Mutating a minibinder against an LptE family protein

The target is an LptE family protein from the PVC group: MMSETKKTWVAGRLALGSLSLFLAAGCASYRVGSTVPDELRTIAVPVFENASGFPEIDATVTQYVLREFQREGTFKIASLEDASVKLLGKLVKSDLQSLNYDRNFGSRTSEYRYALVAEITLVERGTGKLLIDGLPVKANTTFLTHGDMLTGMQDAGPRIAKELSRAIADAVLAHWAPRNE

The starting minibinder is: GFYFDDDDDDFELLYEQYYPDTDTYVAQYFYNLDDDDFVSLYAKRTGDRYYYQLFYFDDDGDLYYYYYQ

This is the structural model for those sequences.
Amino acid sequence: MMSETKKTWVAGRLALGSLSLFLAAGCASYRVGSTVPDELRTIAVPVFENASGFPEIDATVTQYVLREFQREGTFKIASLEDASVKLLGKLVKSDLQSLNYDRNFGSRTSEYRYALVAEITLVERGTGKLLIDGLPVKANTTFLTHGDMLTGMQDAGPRIAKELSRAIADAVLAHWAPRNE
Amino acid sequence: GFYFDDDDDDFELLYEQYYPDTDTYVAQYFYNLDDDDFVSLYAKRTGDRYYYQLFYFDDDGDLYYYYYQ
């Protein structure tokens, strides 16, 4: 009785060892804040189209977007041919707004807000379904100029591209994010 | 398309596209360094002119590039 019961318990404990492996697999699927289906976790990001009037900002934004997805980790970067989804972007507007101008003291220091707008489309590869369709995403930054607008804009370009890329990545992930609150 | 001499597995082609209106061919290549770092190569041909732009990030996450024709 006890010998056979102990062997049954040992076999049950080996089965529990297998269950522990199953639980570890369950823990491996424990990904906080991600509800992206497993079959849609590869993404391609072709270079964004640039209709913004800001020269060469398209390549810069694209690189920052790739980096945001790689750092976040839900999507693996893949080729356009292999990816389960593709993110198409079009930079449609850049806007420069004067914020501060003080002429009373002979100062020419000006503060500007620079804004960049992308329209993003997320396409499921196999079906052609538009998961996101032309969603506007905006970022802005501020900069000071001391009479040299070109230098101020050159310094602002990377900052706004970085901010826009974060907003774009967040918008893509938000498509599947649950709204708990 | 584009060709560059590499030792296989250096860069993975992410995409390529031809634009007939301007006789322009673009390609983007990707080389993964680790979990949060990579090198990207943008290649563009218009007619018989070639343009290459290599992108990389420093440890602070600042984007740098080198280009040549």

Every structure and binding outcome here is a prediction, with no experimental measurement behind it.

What does N32Q+Q53I+D62P do to the starting design, our first template? It brings a large predicted loss and is discarded. Binder Asn32 originally hydrogen-bonds to target Gln70, while the other two positions only graze the target. Proline may disrupt the binder's fifth strand, but the variant has no reliable pose to confirm this.

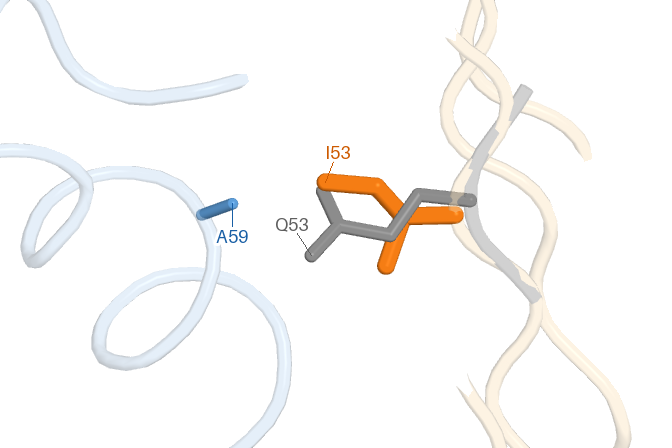
Q53I on the template's pose near target Ala59, with the old side chain gray, the new one orange and the target blue. Throughout, dashed lines are the polar contacts of just the one model drawn; some don't hold up in repeat predictions, and the text doesn't count them.

How does Q28R+D35E+F38Y fare? It is predicted to impair binding greatly. In the template, binder Phe38 rests on target Leu66 and Arg67, and binder Gln28 skims target Val45, Val47 and Leu66. A charge may be unwelcome on that greasy patch, though the new contacts are uncertain.

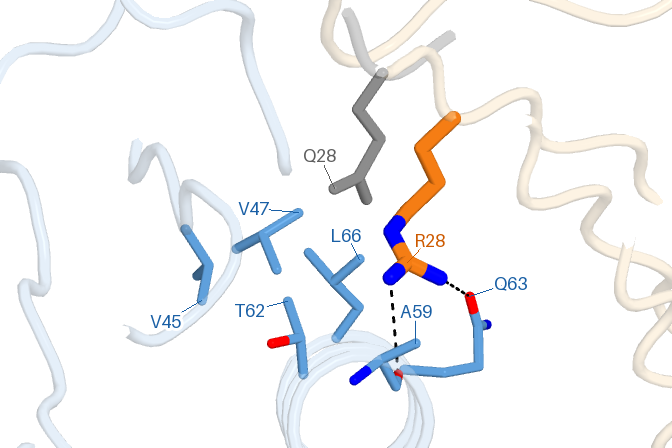
Q28R among target Val45, Val47, Thr62, Gln63 and Leu66.

What about the smaller side chains of F30L+F38V+F55L? This variant is expected to be a weaker binder, so the template stays. The three phenylalanines cover target Ile77, Leu66, Arg67, Ala59 and Gln63. Shrinking them all may leave too little packing, but their replacements cannot be placed with confidence.

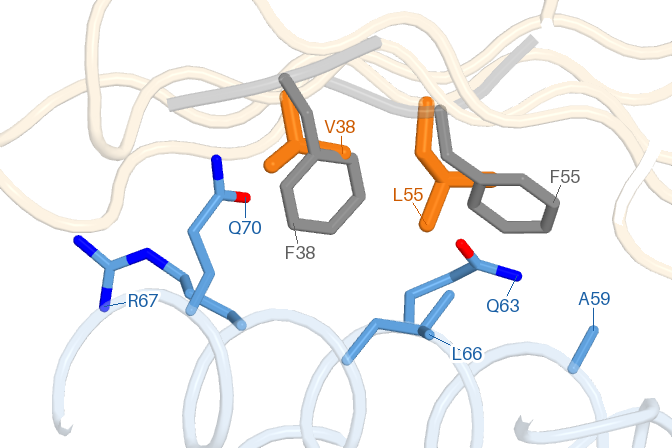
F38V+F55L on the template's pose, facing target Ala59, Gln63, Leu66 and Arg67.

Where does Q17E+F38M+F55I lead? It gives a predicted gain and becomes the template. Binder Met38 keeps target Leu66 and Arg67 and also reaches Gln70, perhaps because a flexible chain follows the helix better than a ring. Binder Ile55 keeps target Gln63 and exchanges Ala59 for Tyr64, while position 17 makes no lasting contact either way.

The pose shifts too. Binder Leu14 and Gln28 now meet target Leu66, and the backbone of binder Asp36 bonds to target Arg67. Binder Tyr15 loses its hydrogen bond to target Val47, and binder Leu63 leaves target Thr60 and Gln63. No single mutation can claim the gain.

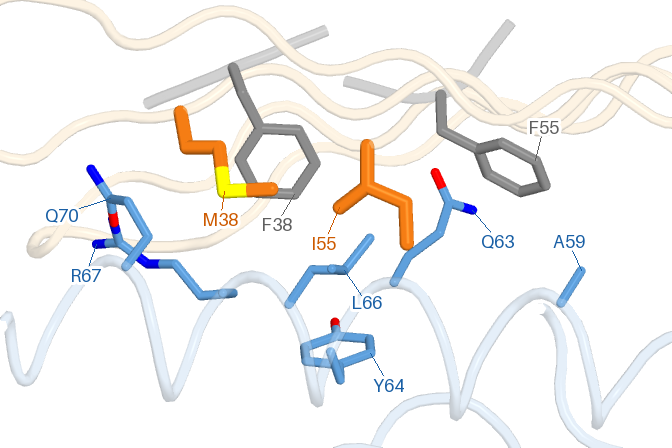
F38M+F55I beside target Gln63, Tyr64, Leu66, Arg67 and Gln70.

What follows from N32E+Y42F+Q53Y? A large predicted loss follows, with no dependable pose. In the template, binder Asn32 bonds to target Gln70, binder Tyr42 lies against target Val47 and Ala59, and binder Gln53 hydrogen-bonds to target Thr60 and Gln63. A bulky tyrosine probably cannot reproduce that last pair of bonds.

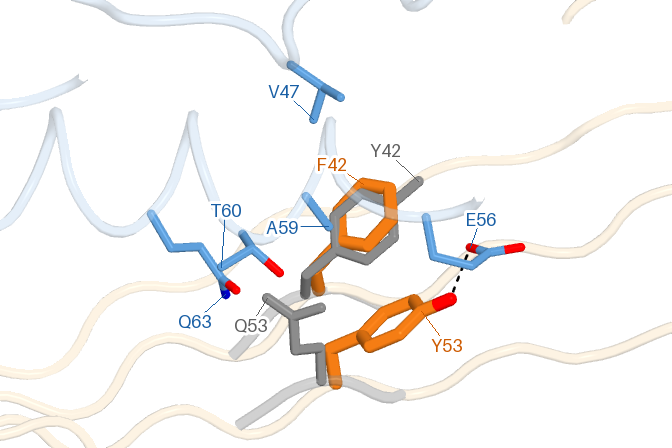
Y42F+Q53Y near target Val47, Ala59, Thr60 and Gln63.

How do the aromatic rings of S40Y+Q53Y+Y64W affect things? They are predicted to impair binding severely. Binder Ser40 and Gln53 both hydrogen-bond to target Gln63 in the template, and the binder's own Tyr64 touches target Pro158. The new arrangement is unresolved, but crowding around target Gln63 is plausible.

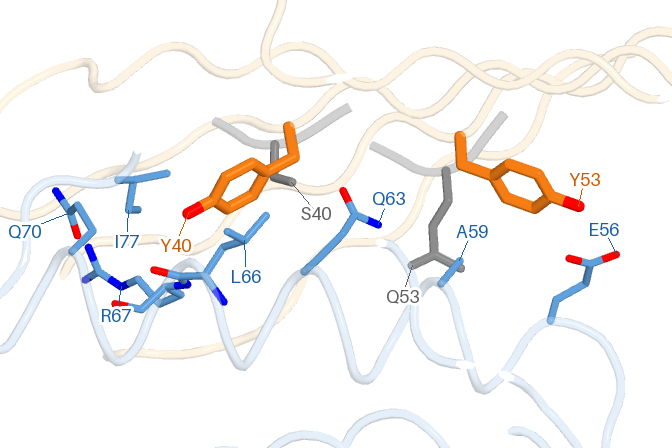
S40Y+Q53Y on the template's pose, near target Ala59, Gln63 and Leu66.

What would you expect from I55Y+F57Q+Y66T? The prediction is a much weaker binder. Binder Ile55 and Phe57 lie across target Gln63 and Tyr64, with the ring extending to target Arg67; binder Tyr66 has no stable contact. Enlarging one packing residue and making the other polar may spoil this patch, although no trustworthy pose shows how.

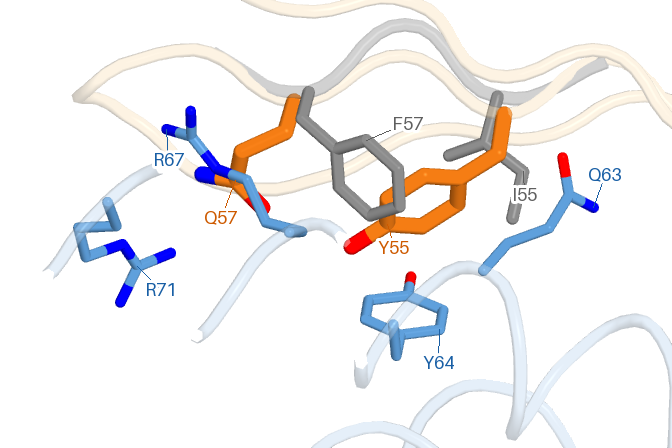
I55Y+F57Q on the template's pose, beside target Gln63, Tyr64 and Arg67.

Does D36A+Y51Q+Q53R help or hurt? It produces a large predicted loss. The template's Asp36 bonds through its backbone to target Arg67 and Gln70, and its Tyr51 leans on target Glu56. The new contacts are unknown. Every round that replaces binder Gln53 has fared badly, which hints that its amide matters, though other mutations always accompany it.

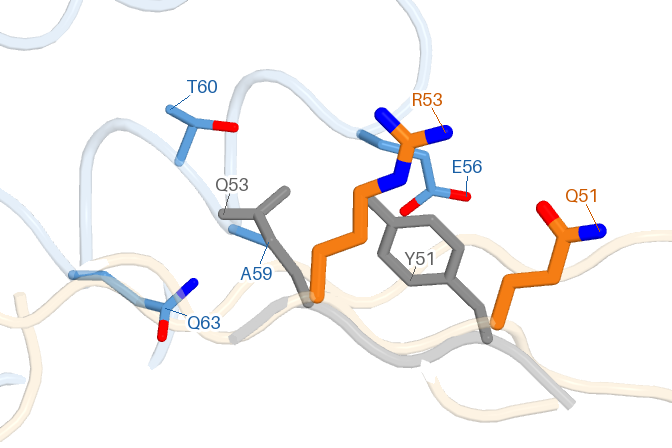
Y51Q+Q53R on the template's pose, near target Glu56, Thr60 and Gln63.

And Y51L+I55S+F57Q? Binding is predicted to suffer greatly, and no clear pose emerges. All three original side chains pack against the target, between Glu56 and Arg67. Serine and glutamine probably offer too little nonpolar surface to cover target Tyr64.

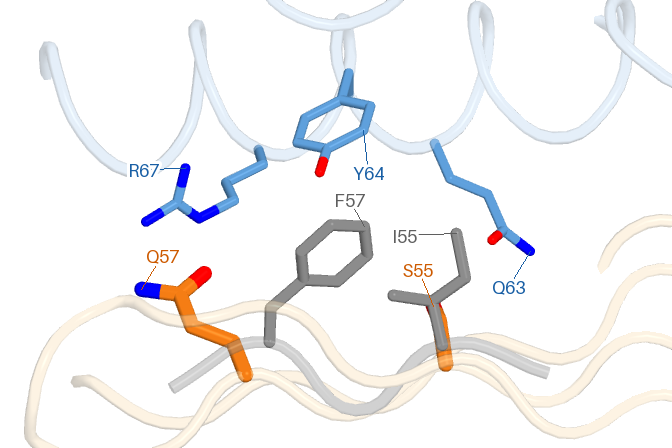
I55S+F57Q facing target Gln63, Tyr64 and Arg67.

What comes of Q28M+F30L+D58T? These mutations are predicted to improve binding and are carried forward. Binder Met28 adds target Thr62 and Gln63 to the existing Leu66 contact, and binder Leu30 spans target Leu66 and Ile77 where phenylalanine packed against only Ile77. Position 58 still just brushes target Arg67. The pose shifts, costing the backbone bond between binder Leu14 and target Leu80 and the bond between binder Asn32 and target Gln70. Fuller hydrophobic packing may outweigh both. F30L also appeared in a losing round, so the accompanying mutations matter.

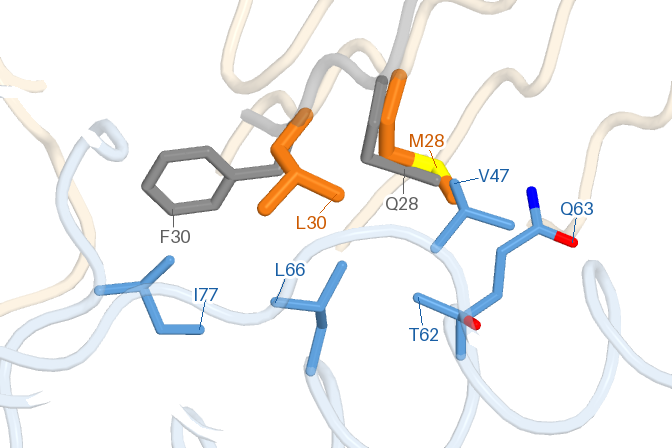
Q28M+F30L beside target Thr62, Gln63, Leu66 and Ile77.

How does this template respond to L30Y+S40R? The result is a large predicted loss. Binder Leu30 sits on hydrophobic target Leu66 and Ile77, and little Ser40 nestles against target Gln63 with hydrogen bonds. Both replacements are bigger and may not fit, though their positions remain uncertain.

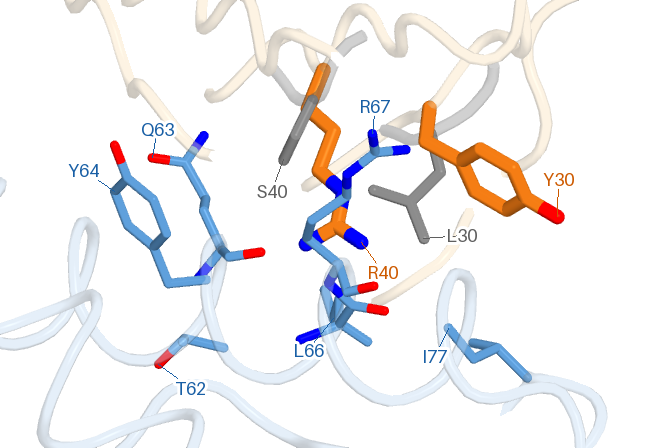
L30Y+S40R on the template's pose, near target Gln63, Leu66 and Ile77.

What is the effect of N32M+Y68E? The variant is expected to be a stronger binder and takes over as the template. Binder Asn32 had only a glancing contact left with target Gln70, whereas Met32 packs against it. Position 68 has no persistent contact before or after, so methionine is the likelier contributor, although it is not tested alone.

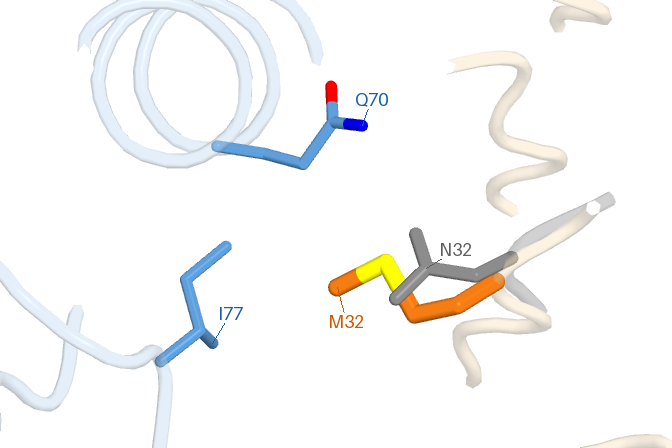
N32M near target Gln70 and Ile77.

Which way does K44R+Y51T+I55V go? It is predicted to impair binding. Binder Arg44 preserves the salt bridge to target Glu56, and binder Val55 still meets target Gln63 and Tyr64. However, binder Thr51 loses the tyrosine's packing on target Glu56, and binder Gln53 trades its bond to target Gln63 for one to the Glu56 backbone. Either change could contribute.

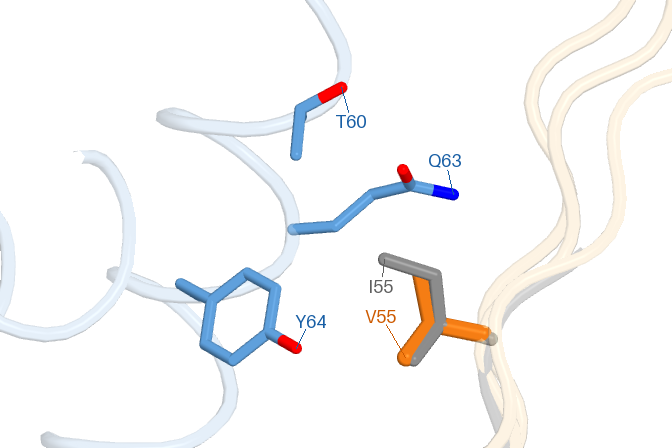
I55V beside target Thr60, Gln63 and Tyr64.

What happens with D37E+Y64H? Predicted binding is essentially unchanged, and the template is retained. In a shifted pose, binder His64 keeps target Pro158 and adds packing and a hydrogen bond with target Tyr64, while position 37 stays marginal. The contacts do not explain why these additions bring no benefit.

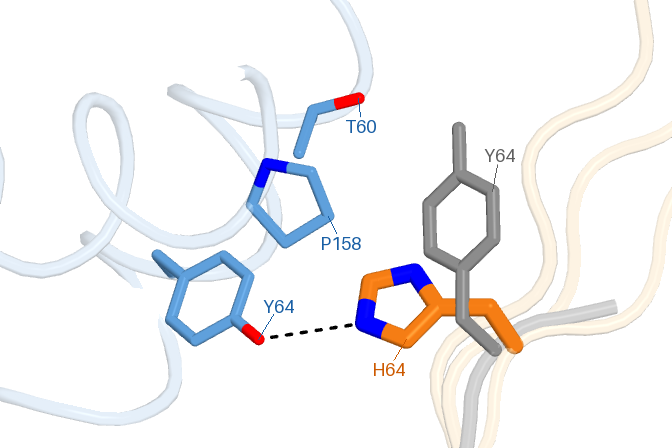
Binder mutation Y64H near target Thr60, Tyr64 and Pro158.

How does Y42L+I55L+F57N compare? It comes out as a predicted loss. Binder Leu55 keeps the isoleucine's partners, but binder Leu42 lets go of target Val47, and binder Asn57 holds only target Arg67, losing Gln63 and Tyr64. The pose moves and binder Val26 picks up target Val47, apparently too little to replace two aromatic rings.

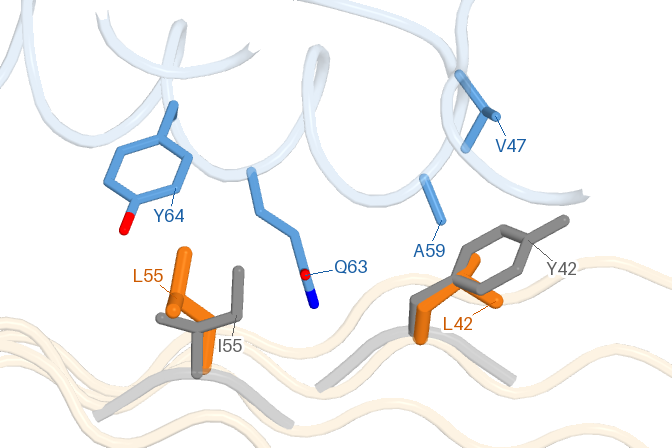
Y42L+I55L near target Val47, Ala59, Gln63 and Tyr64, with the template laid onto the new pose.

What does D36Q+S40R+L41V bring? A far weaker binder is expected, with no credible pose. In the template, Asp36 makes backbone bonds to target Arg67 and Gln70, Ser40 bonds to target Gln63, and Leu41 scarcely reaches it. Both rounds with S40R and the one with S40Y show large losses, suggesting little room at binder position 40.

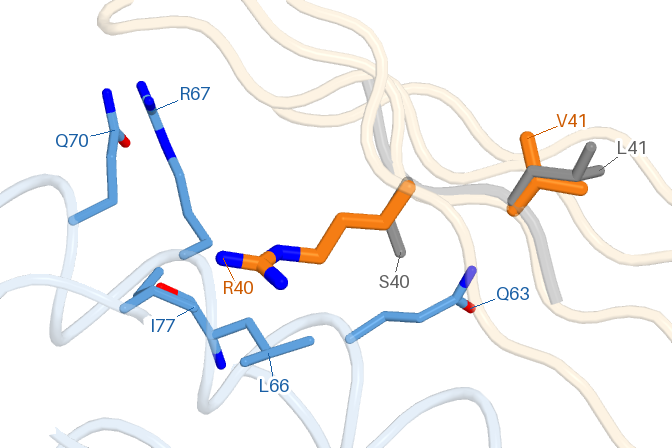
S40R+L41V on the template's pose, near target Gln63, Leu66 and Arg67.

Is F4D+F57Y+G61D a step up or down? It is predicted to impair binding. Binder positions 4 and 61 make no lasting target contact. Binder Tyr57 still covers target Tyr64 and Arg67, but bonds to the backbone of target Gln63 instead of packing against that residue. Binder Thr58 gains a backbone bond to target Arg67, while binder Asp59 loses its salt bridge to it, possibly a poor exchange.

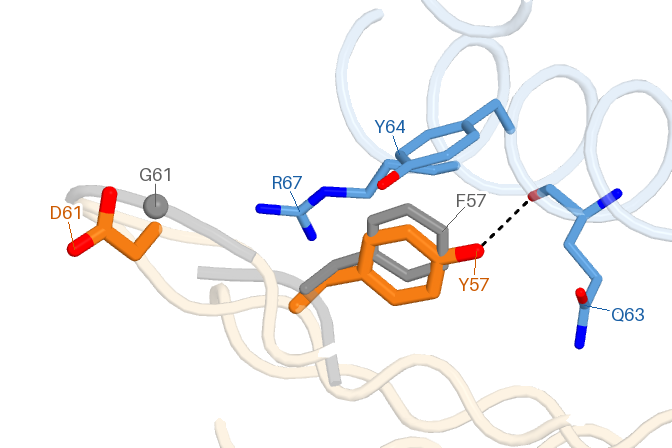
F57Y+G61D with target Gln63, Tyr64 and Arg67.

How does L14T+Y15F+D59A turn out? Predicted binding stays about level, so the template stands. Binder Phe15 keeps target Pro46 and Val47, but binder Thr14 gives up packing on target Leu66 and Ile77, and binder Ala59 loses the salt bridge to target Arg67. Those contacts may be dispensable, or the mutations may offset one another.

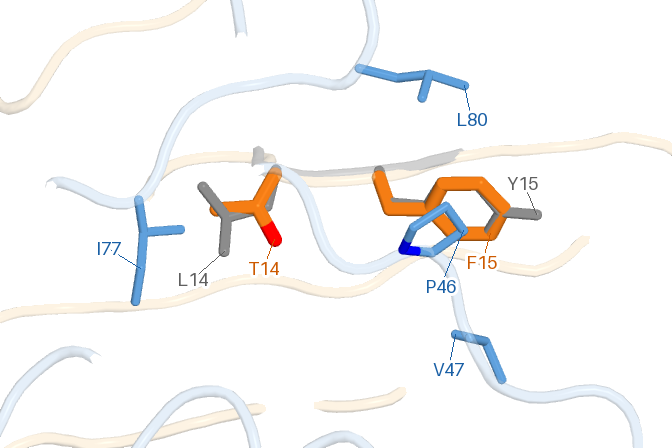
L14T+Y15F near target Pro46, Val47, Ile77 and Leu80, with the template laid onto the new pose.

The best design carries Q17E+Q28M+F30L+N32M+F38M+F55I+D58T+Y68E. It has a confidently modelled interface and a large predicted gain over the start.

Its sequence is: GFYFDDDDDDFELLYEEYYPDTDTYVAMYLYMLDDDDMVSLYAKRTGDRYYYQLIYFTDDGDLYYYYEQ

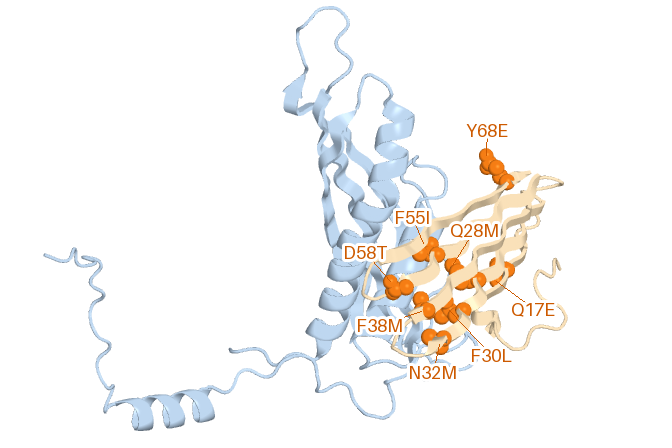
The final complex, with the target pale blue, the binder pale orange and the mutated side chains as orange spheres.

What, then, does this target want? The predictions favor a sheet laid over the target helix bearing Gln63, with flexible hydrophobic side chains at binder Met28, Leu30, Met32 and Met38 covering target Thr62, Leu66, Gln70 and Ile77. They favor a small Ser40 and a hydrogen-bonding Gln53 on the binder beside target Gln63, and nonpolar binder Ile55 and Phe57 over target Tyr64. Around these, the rings of binder Tyr15 and Tyr42 cover target Val47, while binder Tyr51 and positively charged Lys44 meet target Glu56.

The predictions disfavor bulk at binder position 40, replacing Gln53, polar substitutions at 55 and 57, and removing the rings at 42 and 51. Since every round combines mutations, each of these preferences remains an inference.